# Changing a nanobody against a DUF2480 family protein

The target is a DUF2480 family protein from Calditrichota.

Target sequence: MRAILLCLRESVMSETRTMAPPIIVDITDFLEGGILREKAFREKLGQMDWEQFRDRKVIIKGCDKVPVPTWAYLMLAAHLAPYAKRLFWGEPCSAVPIYVRKD

Starting nanobody, numbered sequentially along the chain: DVQLVESGGGLVQPGGSLRLSCAASGFTISLYAMGWFRQAPGKEREFIGAIRWSEDSTFYAVSVKGRFTISRDNSKNTLYLQMNSLRPEDTAVYYCAALRGSTGTGVEDALYWGQGTLVTVSS

In silico complex, binder last:
Amino acid sequence: MRAILLCLRESVMSETRTMAPPIIVDITDFLEGGILREKAFREKLGQMDWEQFRDRKVIIKGCDKVPVPTWAYLMLAAHLAPYAKRLFWGEPCSAVPIYVRKD
Amino acid sequence: DVQLVESGGGLVQPGGSLRLSCAASGFTISLYAMGWFRQAPGKEREFIGAIRWSEDSTFYAVSVKGRFTISRDNSKNTLYLQMNSLRPEDTAVYYCAALRGSTGTGVEDALYWGQGTLVTVSS
Repeated sequence: MRAILLCLRESVMSETRTMAPPIIVDITDFLEGGILREKAFREKLGQMDWEQFRDRKVIIKGCDKVPVPTWAYLMLAAHLAPYAKRLFWGEPCSAVPIYVRKD
Repeated sequence: DVQLVESGGGLVQPGGSLRLSCAASGFTISLYAMGWFRQAPGKEREFIGAIRWSEDSTFYAVSVKGRFTISRDNSKNTLYLQMNSLRPEDTAVYYCAALRGSTGTGVEDALYWGQGTLVTVSS
């Protein structure tokens, strides 16, 4: 939490005063009982309102304390890519760019 | 149509307790981080706390931590705010909101807003 708040302040100050802060999509919000379950994950992805991410910077945040299969992050990225303006992996201070929507 | 309707506000004495409800329609609250904000007269709307859409984990602003508790009942599509040990400075209009992403704490992170319910803490 604290590191995210610091990075958001620095990012907003360095880019422009009018830029909206990045949205965090945390993989842990897709777990059931601390486990990523494929069927439940696919269902939740099908039900989410992806429009909430339109034209925003989005950071996919992973978790190193729970085994999350690589395909889960790929599915998240695929659902976010048509909506997010810029898509990143990691933490706000050290996010790796994945994709920039071309339009 | 998306709608959030807060209820349960009113007058309460200092040290008292109050429980607010936020009934959602037009969307499923279990798919969103849900939050509570408040706005005192002459002040900016401030974040109080939120509950994440998975595992019901919560986080709170320092000013209310330990006194306020956020919960939800997904079967009723309803968010709750339990307020204990209320102080006169808690007097405000309280708003619920659906938030973008997992950890939003700013007004700019709200996707949908309720109309608000007034809480007055006074002798």

Every structure and outcome here is a computed prediction, and none has been measured.

## The binding loops

The first candidate puts arginine in place of Glu55, a residue in the binder's CDR2 loop that hydrogen-bonds to the backbone of target Gly33 and Gly34. Should this count as a gain in binding? No, the predicted effect is neutral, and the starting sequence remains the working design. Arg55 finds no lasting partner, which suggests that the glutamate's hydrogen bonds add little.

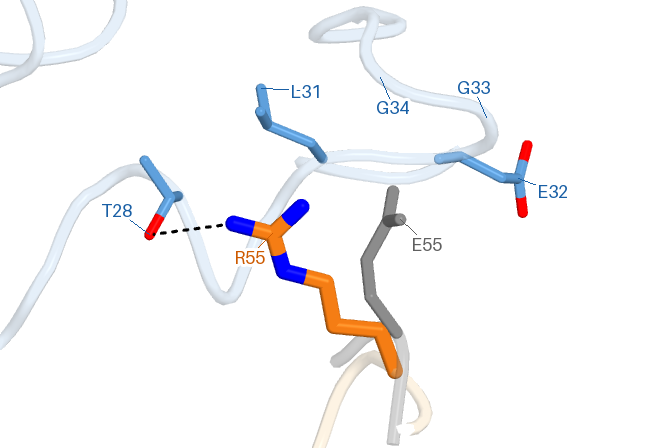
Arginine (orange) in place of binder Glu55 (gray), with target Thr28 and Leu31 through Gly34 in blue. Only one of the repeated predictions is pictured each time, with dashes for its possible hydrogen bonds; only those that persist from model to model count as bonds in the text.

In CDR3, binder Arg100 rests against target Ile23 and hydrogen-bonds to the backbone of Gln52, close to the target's similarly charged Arg56. With tyrosine in its place, is binding predicted to drop? Yes, steeply, so arginine stays. The candidate cannot be placed reliably on the target. Arginine's flexible reach and hydrogen bonding may be worth more than any relief from charge repulsion.

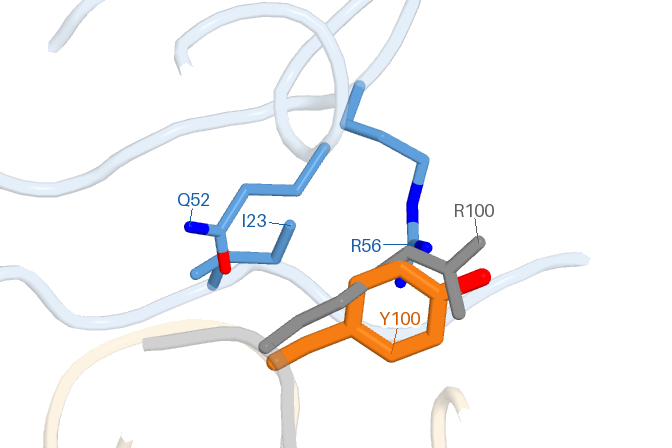
Tyrosine in place of binder Arg100, with target Ile23, Gln52 and Arg56.

Binder Tyr32, in CDR1, hydrogen-bonds to target Asp49. Is a candidate with histidine here a poorer binder than the working design? No, it is predicted to be equivalent, and the change is not kept. His32 only grazes target Asp49 and Gln52, so the tyrosine's hydrogen bond appears dispensable.

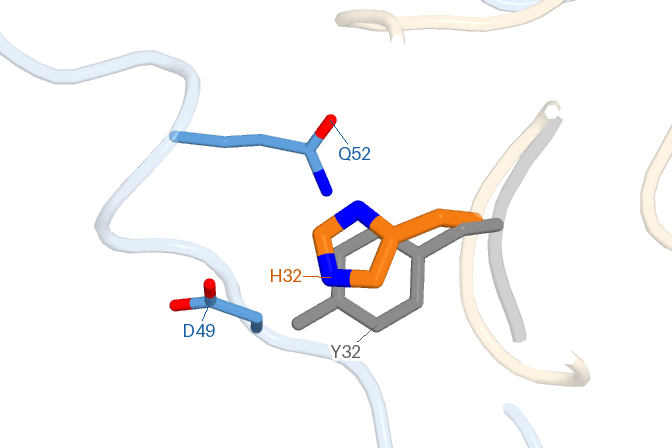
Histidine in place of binder Tyr32, with target Asp49 and Gln52.

Leu99, in the binder's CDR3, just brushes target Gln52. With alanine in its place, would you expect a stronger or weaker binder? Weaker, by the prediction, and leucine stays. No dependable binding arrangement emerges. So faint a contact hardly explains the loss, but leucine's bulk may support the loop's shape.

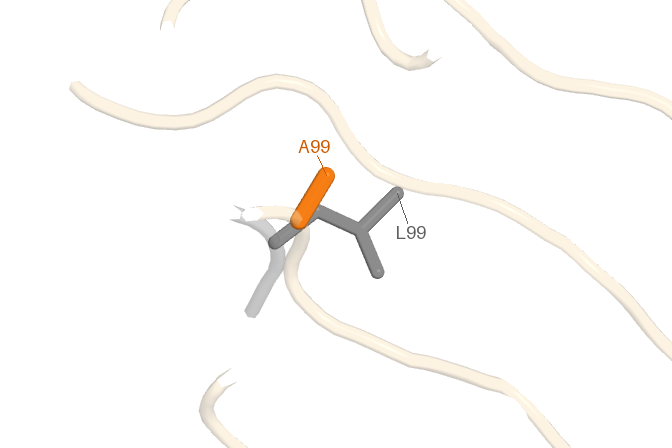
Alanine in place of binder Leu99, with no target residue near enough to show.

Binder Leu31, in CDR1, lies against target Gln47. If the working design acquires valine here, which way does predicted binding move? It stays about flat, and leucine is retained. Val31 still meets Gln47, although binder Trp53 loses its contact with target Lys44. A shorter hydrophobic side chain seems sufficient.

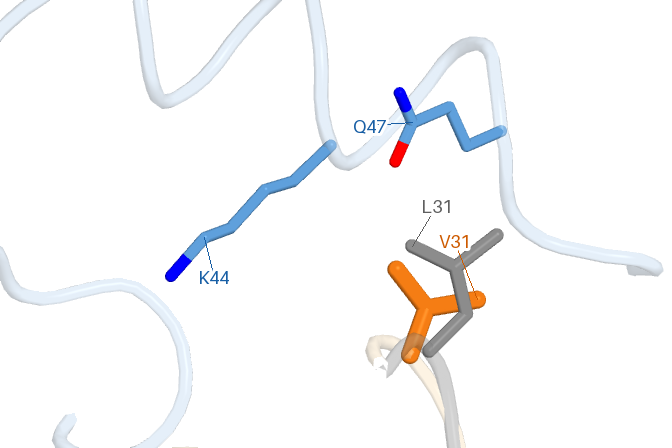
Valine in place of binder Leu31, with target Lys44 and Gln47.

In CDR2, binder Ser54 sits against target Asp29 and hydrogen-bonds to the backbone of target Leu31. Would valine in its place beat the working design? Probably not; it is predicted to fall far short and is set aside. Its position on the target becomes uncertain. Valine branches close to the backbone and may crowd a polar spot where serine fits.

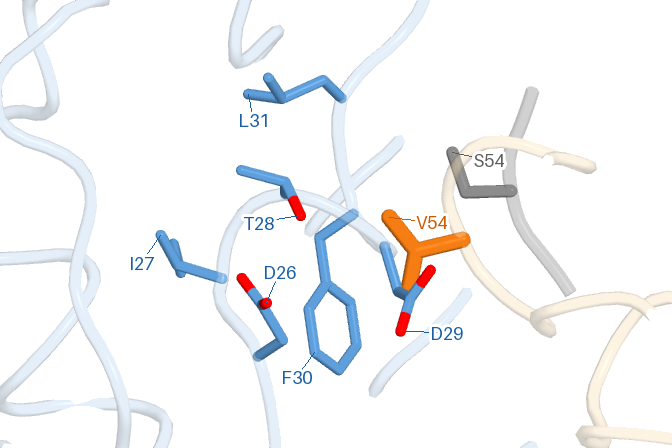
Valine in place of binder Ser54, overlaid on the earlier design's pose, with target Asp26 through Leu31.

## The flanks of CDR1 and CDR2

Binder Phe59, at the end of CDR2, has no persistent contact with the target. Should serine in its place be considered a gain in binding? No, the computed effect is neutral, and phenylalanine remains. Ser59 does not engage the target either, which probably explains why such a different side chain is tolerated.

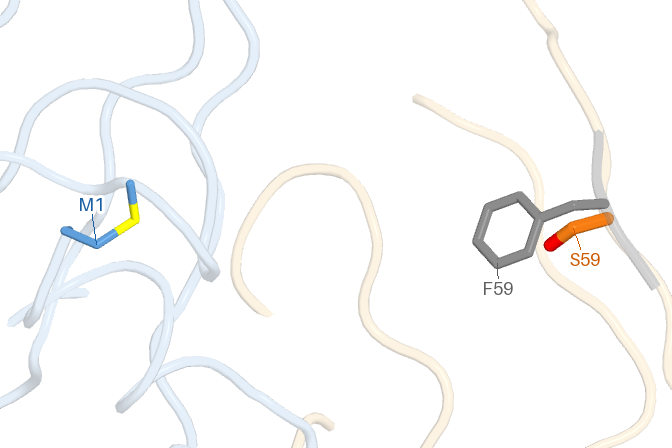
Serine in place of binder Phe59, with target Met1.

Ile29, in the binder's CDR1, also lacks a regular partner on the target. Assume phenylalanine takes its place: is binding predicted to drop? No, it is predicted to rise, and Phe29 joins the working design. The new ring makes no lasting target contact itself. Elsewhere, binder Ser54 gains a hydrogen bond to target Asp29, while binder Trp53 parts from target Lys44. The benefit is probably indirect, with the larger side chain perhaps filling space within the nanobody and adjusting how its loops sit.

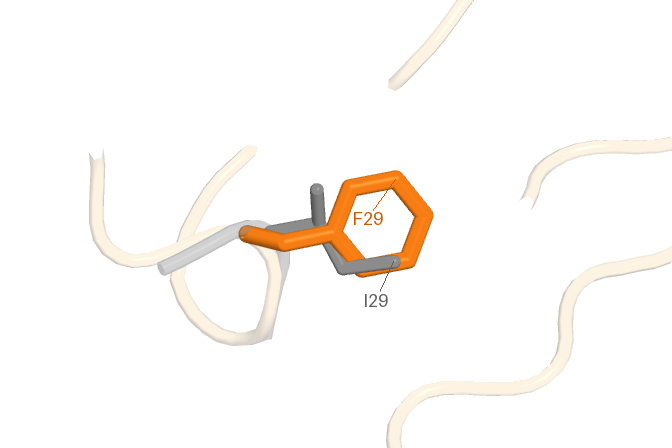
Phenylalanine in place of binder Ile29, with no target residue near enough to show.

Binder Ser54 now nestles against target Asp29 and hydrogen-bonds both to it and to the backbone of target Thr28. Does alanine in its place make a poorer binder? No, the two are predicted to be equivalent, and serine stays. Ala54 keeps the contact with Asp29 but makes neither hydrogen bond. Small size therefore seems to matter more here than the hydroxyl.

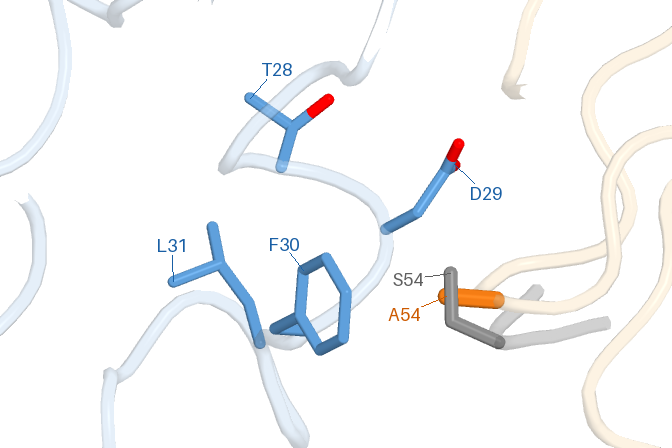
Alanine in place of binder Ser54, with target Thr28, Asp29, Phe30 and Leu31.

In the working design, CDR1's Tyr32 only skims target Asp49 and Gln52. Would asparagine in its place give a stronger or weaker binder? Stronger, according to the prediction, so Asn32 is carried forward alongside Phe29. It makes just a glancing contact with target Gln52. Its binder neighbour Leu31 now reaches target Met48, while binder Arg52 sits less snugly on target Asp29. Removing the bulky ring may let CDR1 settle against the hydrophobic methionine.

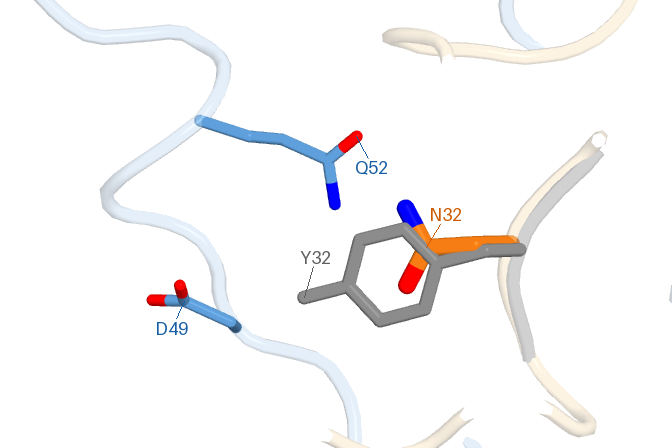
Asparagine in place of binder Tyr32, with target Asp49 and Gln52.

## Beside target Gln52 and Gln47

Binder Leu111, in CDR3, leans on target Gln52. If lysine takes its place, which way does predicted binding move? Downward, so leucine is kept. Lys111 hydrogen-bonds to Gln52, and binder Arg52 regains its close fit with target Asp29, but binder Leu31 loses target Met48. An exposed hydrogen bond competes with water and may not repay the lost nonpolar contact.

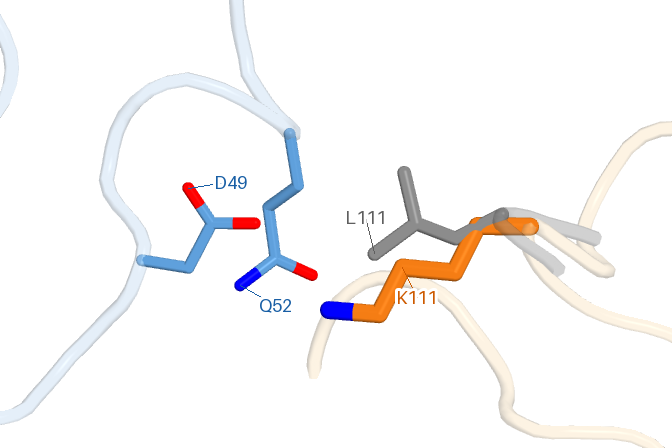
Lysine in place of binder Leu111, with target Asp49 and Gln52.

The next candidate has aspartate in place of the same Leu111, again replacing the side chain that lies against target Gln52. Would it beat the working design? Probably not; its predicted binding falls far short, and it is dropped. There is no trustworthy complex from which to read new contacts. Since both charges fare worse than leucine, this position seems to prefer a nonpolar side chain, and aspartate also lacks lysine's long hydrocarbon stem.

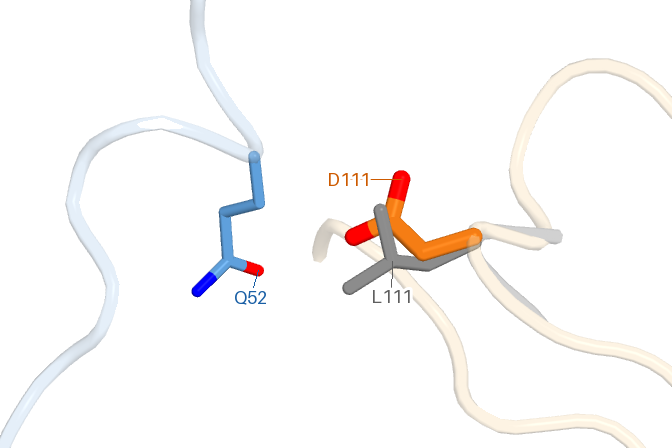
Aspartate in place of binder Leu111, overlaid on the earlier design's pose, with target Gln52.

The binder's own Thr28, in CDR1, lightly touches target Gln47. Should asparagine in its place count as a gain in binding? No, it is modelled as neutral, and threonine stays. Asn28 makes the same faint contact, as might be expected when one small polar residue replaces another at the rim of an interface.

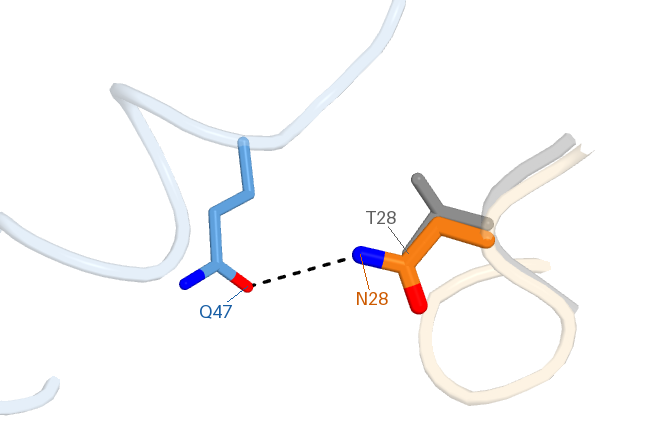
Asparagine in place of binder Thr28, with target Gln47.

## The CDR2 turn and neighbouring CDR1

Binder Ser54 still presses against target Asp29 and hydrogen-bonds to it. Assume threonine takes its place: is binding predicted to drop? Yes, and the change is not kept. Thr54 stays against Asp29, with its hydrogen bond going to that residue's backbone. Like valine, threonine is branched near the main chain, so crowding is a plausible cause even with the hydroxyl preserved.

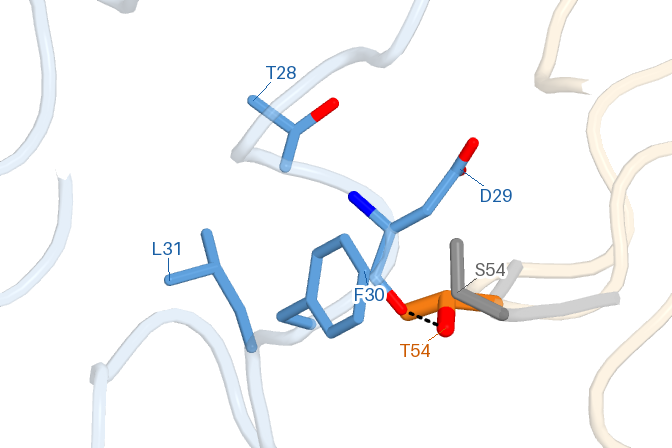
Threonine in place of binder Ser54, with target Thr28, Asp29, Phe30 and Leu31.

Binder Glu55 now only grazes target Thr28. With Phe29 and Asn32 present in the nanobody, does arginine in place of Glu55 make a poorer binder? No, it is again predicted to be equivalent, and glutamate remains. Arg55 holds no lasting contact, though binder Arg52 closes in on target Asp29. Reversing this charge is neutral in both backgrounds, suggesting that the target hardly senses it.

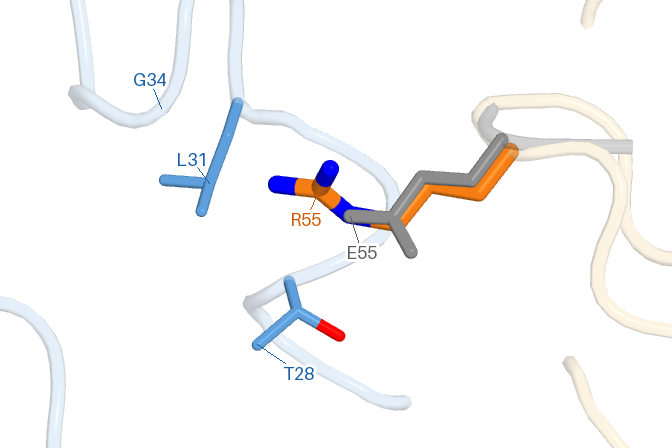
Arginine in place of binder Glu55, with target Thr28, Leu31 and Gly34.

Now take tyrosine in place of binder Ser54, which touches and hydrogen-bonds to target Asp29. Would you call the result a stronger or weaker binder? Much weaker, as predicted, so serine stays. Tyr54 spreads across target Thr28, Asp29 and Leu31 and hydrogen-bonds to the backbone of target Gly34, while binder Arg52 loses its hydrogen bond to target Thr28. Added contacts need not help: making room for the ring may disturb the rest of CDR2.

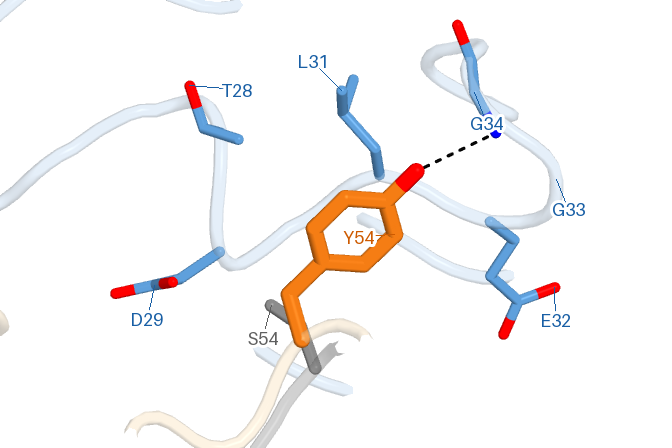
Tyrosine in place of binder Ser54, with target Thr28, Asp29 and Leu31 through Gly34.

Back in CDR1, binder Asn32 just brushes target Gln52. If serine takes its place, which way does predicted binding move? Probably nowhere; it stays level, and asparagine is retained. Ser32 has no regular target partner, while binder Thr28 gains a hydrogen bond to the backbone of target Gln47. This supports the idea that position 32 benefits from losing a ring more than from any bond peculiar to asparagine.

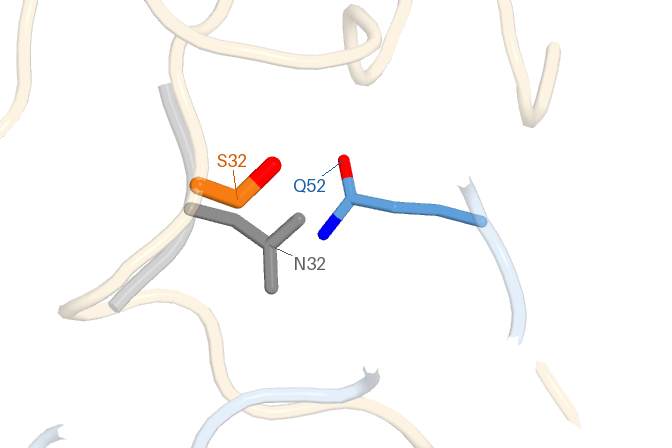
Serine in place of binder Asn32, with target Gln52.

## The whole interface

The best design overall carries phenylalanine in place of Ile29 and asparagine in place of Tyr32. It is predicted to bind far better than the starting nanobody, with a confidently modelled interface.

Final sequence: DVQLVESGGGLVQPGGSLRLSCAASGFTFSLNAMGWFRQAPGKEREFIGAIRWSEDSTFYAVSVKGRFTISRDNSKNTLYLQMNSLRPEDTAVYYCAALRGSTGTGVEDALYWGQGTLVTVSS

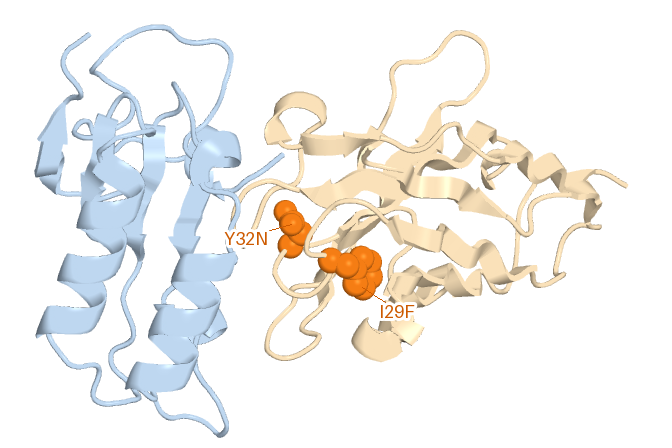
The final complex, with the target pale blue, the binder pale orange and its changed side chains, Phe29 and Asn32, as orange spheres.

The predictions favor a binder that meets the target's acidic Asp26 and Asp29 with positive charge and hydrogen bonds. Binder Arg52 forms salt bridges to both, and binder Ser102 hydrogen-bonds to this patch while pairing its backbone with target Ile24. Binder Trp53 lays a large aromatic surface against target Asp29, Phe30 and Met48. In CDR3, Gly101 hydrogen-bonds through its backbone to target Gln52, Glu108 rests on target Pro21, and Asp109 forms a salt bridge with target Arg56. No candidate changes these binder residues, so their importance is inferred from the modelled contacts alone.

Among the binder positions that are varied, the predictions favor arginine at 100, leucine at 99 and 111, and a hydrophobic side chain at 31, where leucine and valine perform alike. Position 54 does best with something as small as serine or alanine. The predicted gains come from residues with little or no target contact: phenylalanine at 29 and a small polar residue, asparagine or serine, at 32. Positions 28, 55 and 59 tolerate the changes tried. The predictions argue against branching or bulk at 54, a charge at 111, tyrosine at 100 and trimming Leu99 to alanine.